# Shaping a nanobody against ribosomal protein bS20

The binder covered a surface on the bacterial small ribosomal subunit protein bS20 made of an alanine-rich C-terminal helix, the beginning of a neighbouring helix and the short loop leading into it.

Target sequence: MPNTKSAGRRMRNSARKQVRNTVVRTQVKTAVKKFRAAVESSLDTSPEVLRVAISTLDKAVKKGVIKRNTADRKKSRLTIALNKATAAAAAKK

Starting nanobody: DVQLVESGGGLVQAGGSLRLSCAASGFTLIDYYMYWGRQAPGKGREWVSGIGMLVPNTAYASSVKGRFTISRDNAKNTLYLQMNNLKPEDTALYYCARFRLRNGINYRYWGQGTQVTVSS

Residues are numbered sequentially along each chain, not by an antibody scheme. All structures and binding outcomes here were computed rather than measured.

Initially, binder Y33 in CDR1 and F99 in CDR3 lay against the target helix around T86 and A90. CDR2 met the same helix near N83, while the CDR3 backbone hydrogen-bonded to target loop residues L43 and T45. Each design was built on the current lead, the best design up to that point.

## N57Y, R100L and L101R

The predicted interaction of the N57Y, R100L and L101R variant gained strength over the starting design, making it the current lead. Binder Y57 traded a hydrogen bond to target N83 for broader packing across I80, N83 and K84. Binder L100 gave up a salt bridge to target E48, while R101 preserved the backbone bonds to target T45. The added aromatic surface may have helped, but no change was isolated.

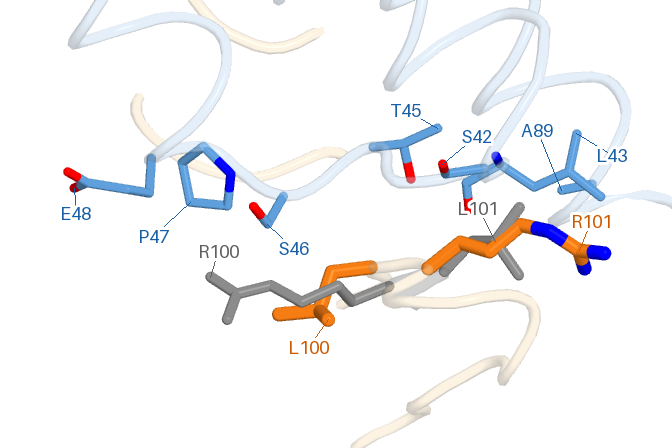
L101R and R100L near target T45 and E48, with old side chains gray, new ones orange and target residues blue. In every panel, a dashed line is a polar contact in that particular model; a bond that most other predictions lack is treated as absent in the text.

## V55I and R108D

V55I with R108D was flagged for a possible gain in predicted affinity, and both were carried forward. The larger isoleucine reached target I80 as well as T79. Binder D108 made no steady contact, whereas arginine had bonded to the target backbone at A89, A90 and K92, so those bonds appeared dispensable.

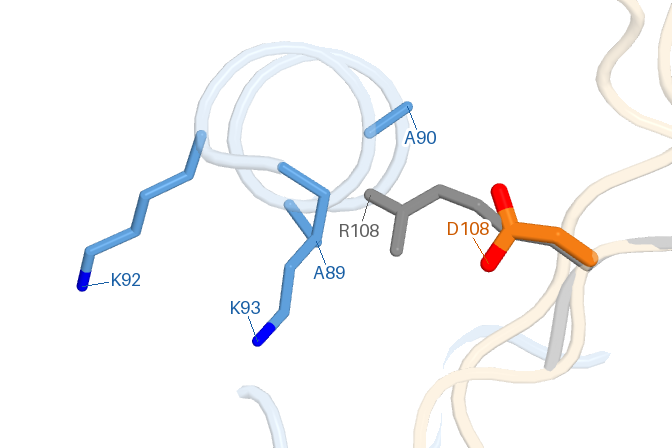
R108D beside target A89, A90, K92 and K93.

## M53F and Y57N

With M53F and Y57N, modelled affinity seemed lower than the current lead's. Binder F53 gained target L50 but lost T86, and N57 returned to hydrogen-bonding with target N83 at the expense of packing against K84. Either loss could have contributed.

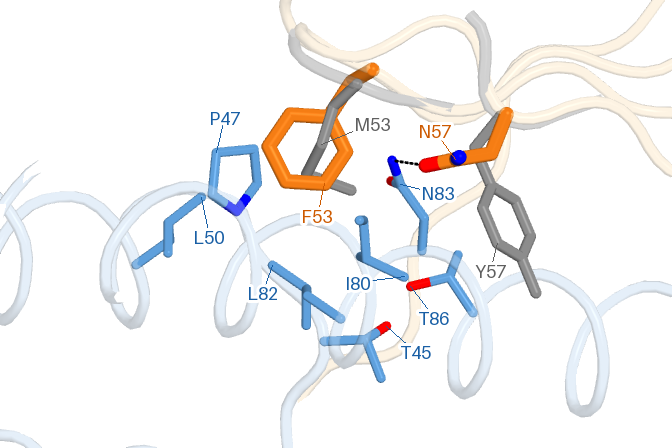
M53F and Y57N among target L50, N83 and T86.

## D31S and I55L

The binder bearing D31S and I55L was predicted to stick about as well as the current lead, which was retained. Binder position 31 only grazed the target before and after. L55 kept target T79 but lost I80, suggesting that the latter contact was not essential.

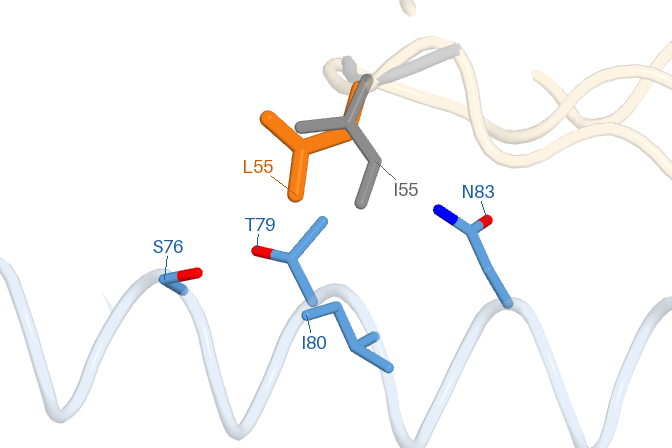
I55L near target T79 and I80.

## Y33P

The Y33P form was predicted to grip far less tightly. Tyrosine had covered target T86, A87 and A90, whereas proline reached only T86. Binder R101 also lost its bonds to target T45. Small alanines leave room for a ring to lie against a helix, and proline probably sacrificed that fit while constraining the binder's backbone.

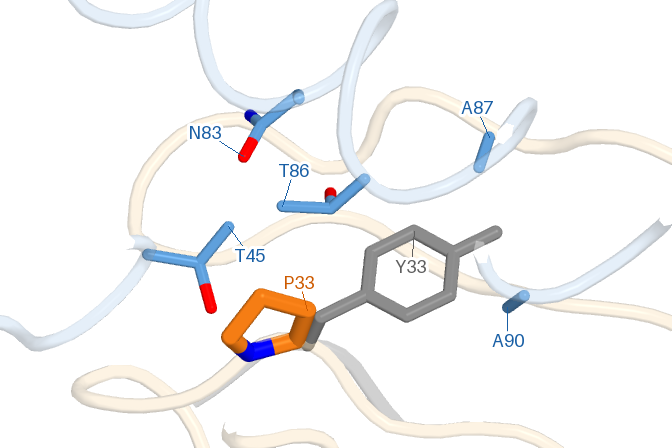
Y33P facing target T86, A87 and A90.

## D31F and G52S

The computed interaction of the D31F and G52S variant lost much strength against the current lead. Both original residues had made only glancing contact, D31 with target P47 and R51, and G52 with target N83. The new complex could not be placed reliably, so contacts offered no explanation.

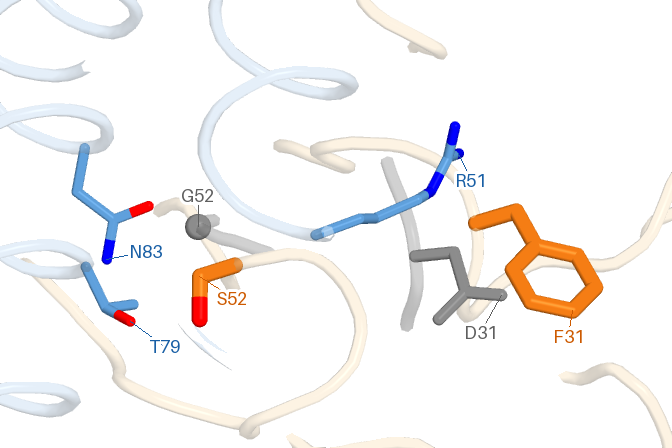
D31F and G52S with target R51, T79 and N83.

## Y33R

Y33R was flagged for a possible large loss of predicted affinity. No trustworthy binding arrangement emerged. A flexible, charged side chain was presumably a poor substitute for a ring over target T86, A87 and A90.

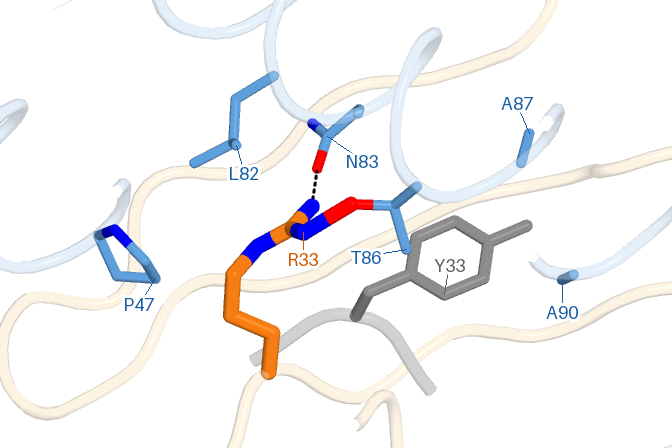
Y33R with target T86, A87 and A90.

## M53F

With M53F alone, computed affinity appeared lower than the current lead's. Phenylalanine kept the backbone bond to target N83 and reached L50, but lost P47 and T86. Binder Y32 also lost target P47. The rigid ring may have fitted between the helices less well than flexible methionine.

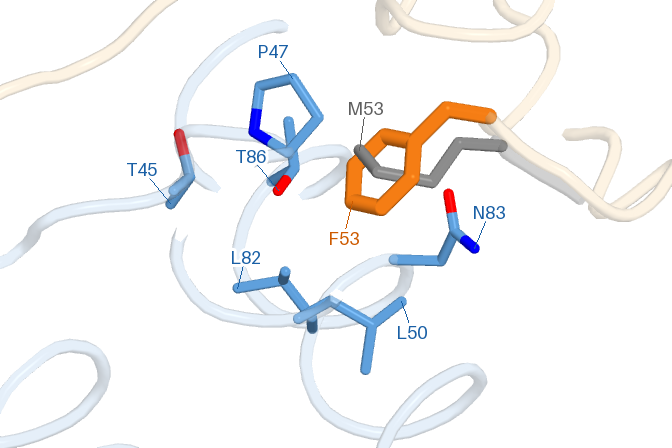
M53F among target P47, L50, L82 and T86.

## D31V

The binder bearing D31V was expected to stick about as well as the current lead, and was not adopted. Like aspartate, valine merely brushed target P47. A new hydrogen bond from binder Y35 to target K93 brought no evident benefit.

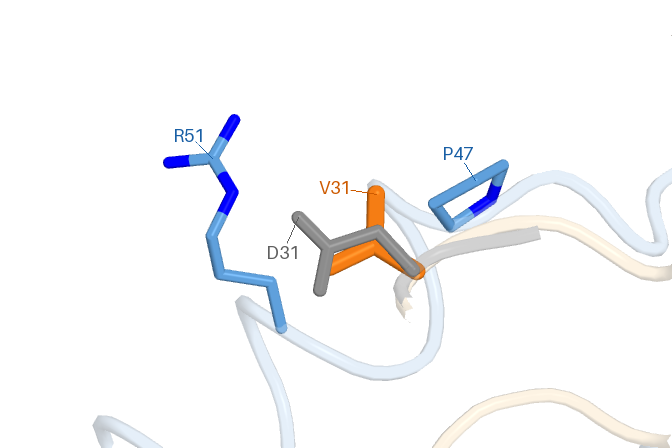
D31V near target P47 and R51.

## D31I, Y33W and N103Y

The D31I, Y33W and N103Y form gripped less tightly in the prediction. Binder I31 settled against target P47, but W33 gained target N83 while losing A90, and Y103 lost the backbone bond to target L43. Aromatic character alone may not have sufficed at position 33, though the effects could not be separated.

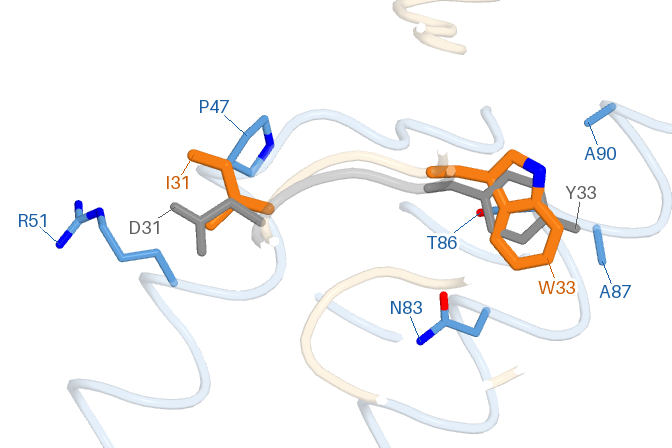
Y33W and D31I with target P47, N83, T86 and A90.

## D31I and Y57D

The modelled interaction of the D31I and Y57D variant roughly kept the strength of the current lead, which stayed. Binder I31 remained peripheral. D57 lost target K84 but hydrogen-bonded to N83, as did the backbone of binder I55, so polar contacts may have compensated for the missing ring.

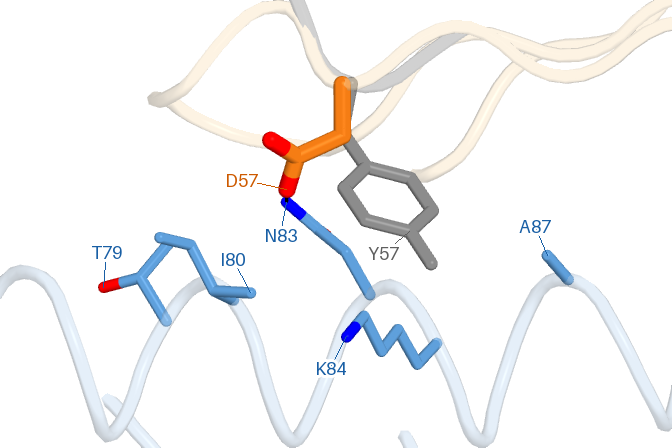
Y57D beside target N83 and K84.

## M53Q

M53Q was flagged for a possible gain in predicted affinity and became the current lead. Methionine had rested against target P47, L82 and T86. Glutamine gave up that packing, kept the backbone bond to target N83 and added a hydrogen bond to the backbone of T45. Similarly flexible but tipped with an amide, it probably suited the polar loop backbone. Elsewhere, binder D31, W47 and F99 gained contact with target P47, A90 and T45, respectively.

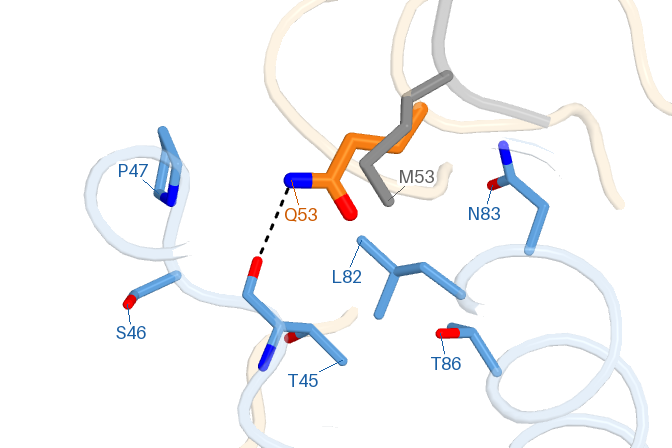
M53Q among target T45, P47 and N83.

## Y33K, F99L and R102T

With Y33K, F99L and R102T, predicted affinity seemed far lower than the current lead's, and no reliable complex emerged. Binder R102 had only skimmed the target loop, so removing both rings from around target T86 and A90 was the likelier cause.

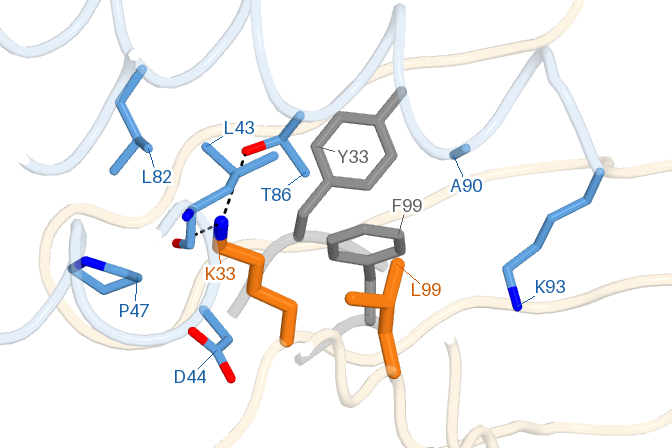
F99L and Y33K with target T86, A90 and K93.

## Y35R and F99L

The binder bearing Y35R and F99L was predicted to stick worse than the current lead. Binder F99 had spanned target T45, T86, A89, A90 and K93, but leucine retained only T86 and A90. A new bond from binder R35 to the target A90 backbone apparently could not compensate, and binder W47 lost its contact there.

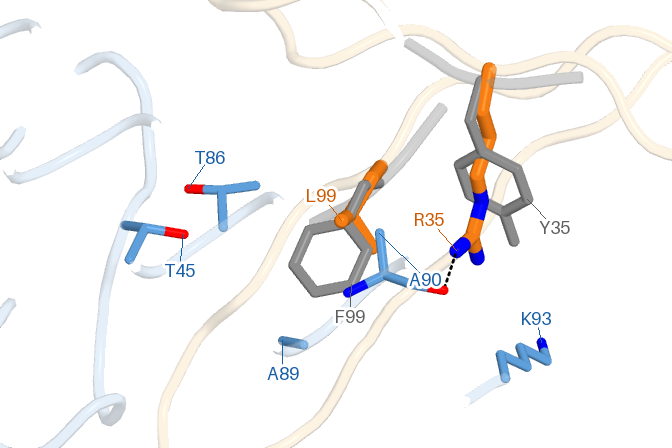
F99L and Y35R near target T86, A89, A90 and K93.

## L100R

The L100R form was computed to grip less tightly. In the current lead, leucine lay against target S46. The restored arginine only grazed target T45 without regaining its original salt bridge, and binder R101 lost a bond to the target S42 backbone. Leucine may have helped seat CDR3 along the loop.

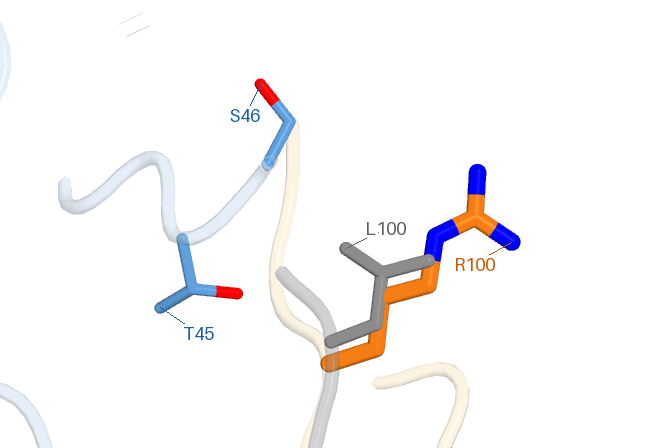
L100R beside target T45 and S46.

## Y33V

The predicted interaction of the Y33V variant weakened greatly against the current lead. Like proline, valine kept target T86 but missed A87 and A90, and binder F99 lost target K93. Hydrophobicity without tyrosine's reach appeared insufficient.

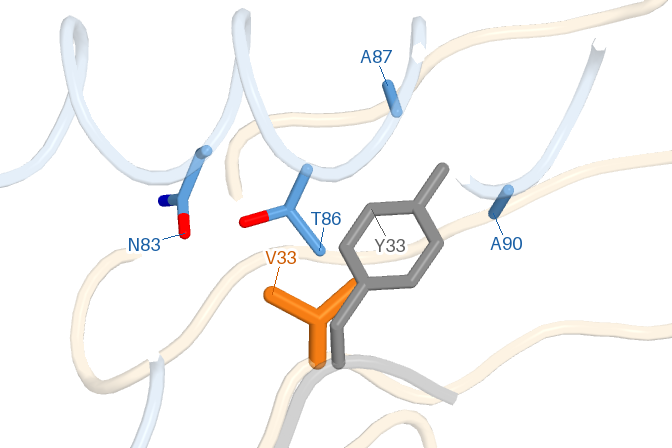
Y33V facing target T86, A87 and A90.

## I55T

I55T was flagged as possibly neutral for predicted affinity, and isoleucine was retained. Threonine, also branched near the backbone, kept target T79 and exchanged I80 packing for a hydrogen bond to N83, plausibly an even trade.

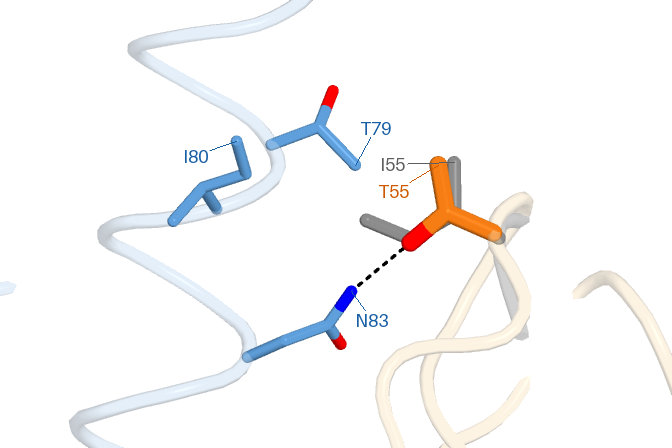
I55T near target T79, I80 and N83.

## G52S and R101V

With G52S and R101V, modelled affinity appeared far lower than the current lead's, and the binder's placement was uncertain. Binder R101 had engaged target S42, L43 and T45, a hold that valine may have disturbed. Both designs containing G52S fared very poorly, hinting that this position needed glycine's small size or flexibility, although that change was never tested alone.

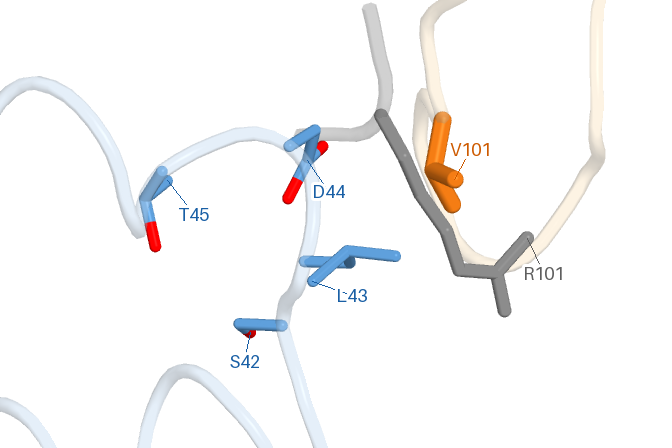
R101V with target S42, L43, D44 and T45.

## A59G, F99I and D108S

The binder bearing A59G, F99I and D108S was expected to stick worse than the current lead. Binder G59 lost a faint contact with target A87, and I99 retained only target A89 and A90. S108 removed a salt bridge that D108 had by then formed with target K93. Binder Q53 also lost its bond to target T45, leaving several plausible causes.

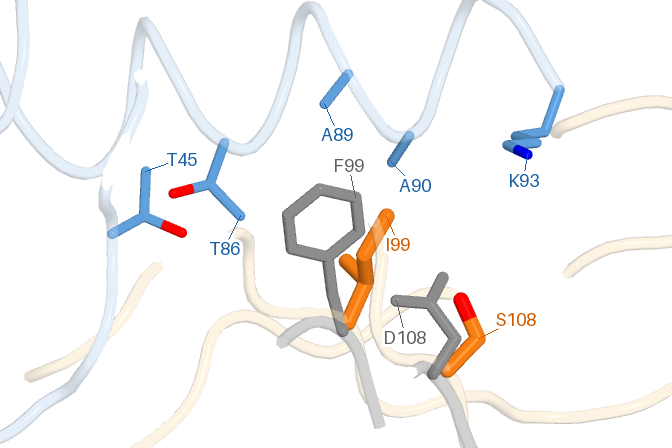
F99I and D108S near target A89, A90 and K93.

## The best design

The M53Q design was the best overall, carrying V55I, N57Y, R100L, L101R and R108D as well. It was predicted to bind far better than the starting nanobody.

Final sequence: DVQLVESGGGLVQAGGSLRLSCAASGFTLIDYYMYWGRQAPGKGREWVSGIGQLIPYTAYASSVKGRFTISRDNAKNTLYLQMNNLKPEDTALYYCARFLRRNGINYDYWGQGTQVTVSS

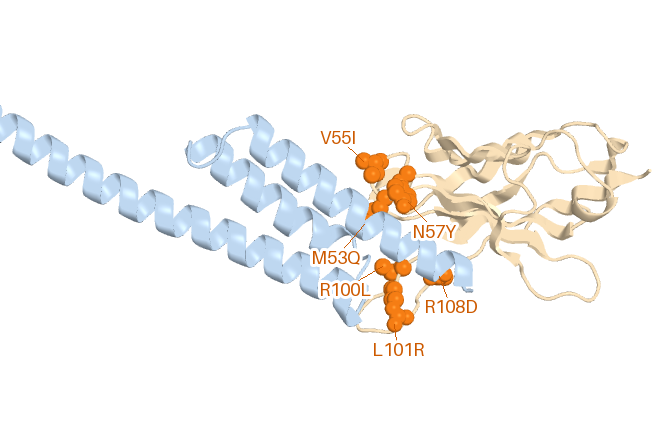
The final complex, with the target pale blue, the binder pale orange and side chains that differ from the start as orange spheres.

## What this target wanted from a binder

The predictions favored aromatic rings over the target helix from T86 to A90, specifically tyrosine at binder position 33 and phenylalanine at 99. Along the target loop, they favored a glutamine at binder position 53 reaching the T45 backbone, and leucine over arginine at 100, beside the backbone bonds made by binder R101.

Binder position 31 tolerated several side chains, while 55 and 57 accepted either packing or hydrogen bonding near target T79 to K84. The predictions disfavored small or charged replacements at 33 and phenylalanine at 53. Less certainly, because those changes came in combinations, they also disfavored aliphatic residues at 99 and serine in place of G52.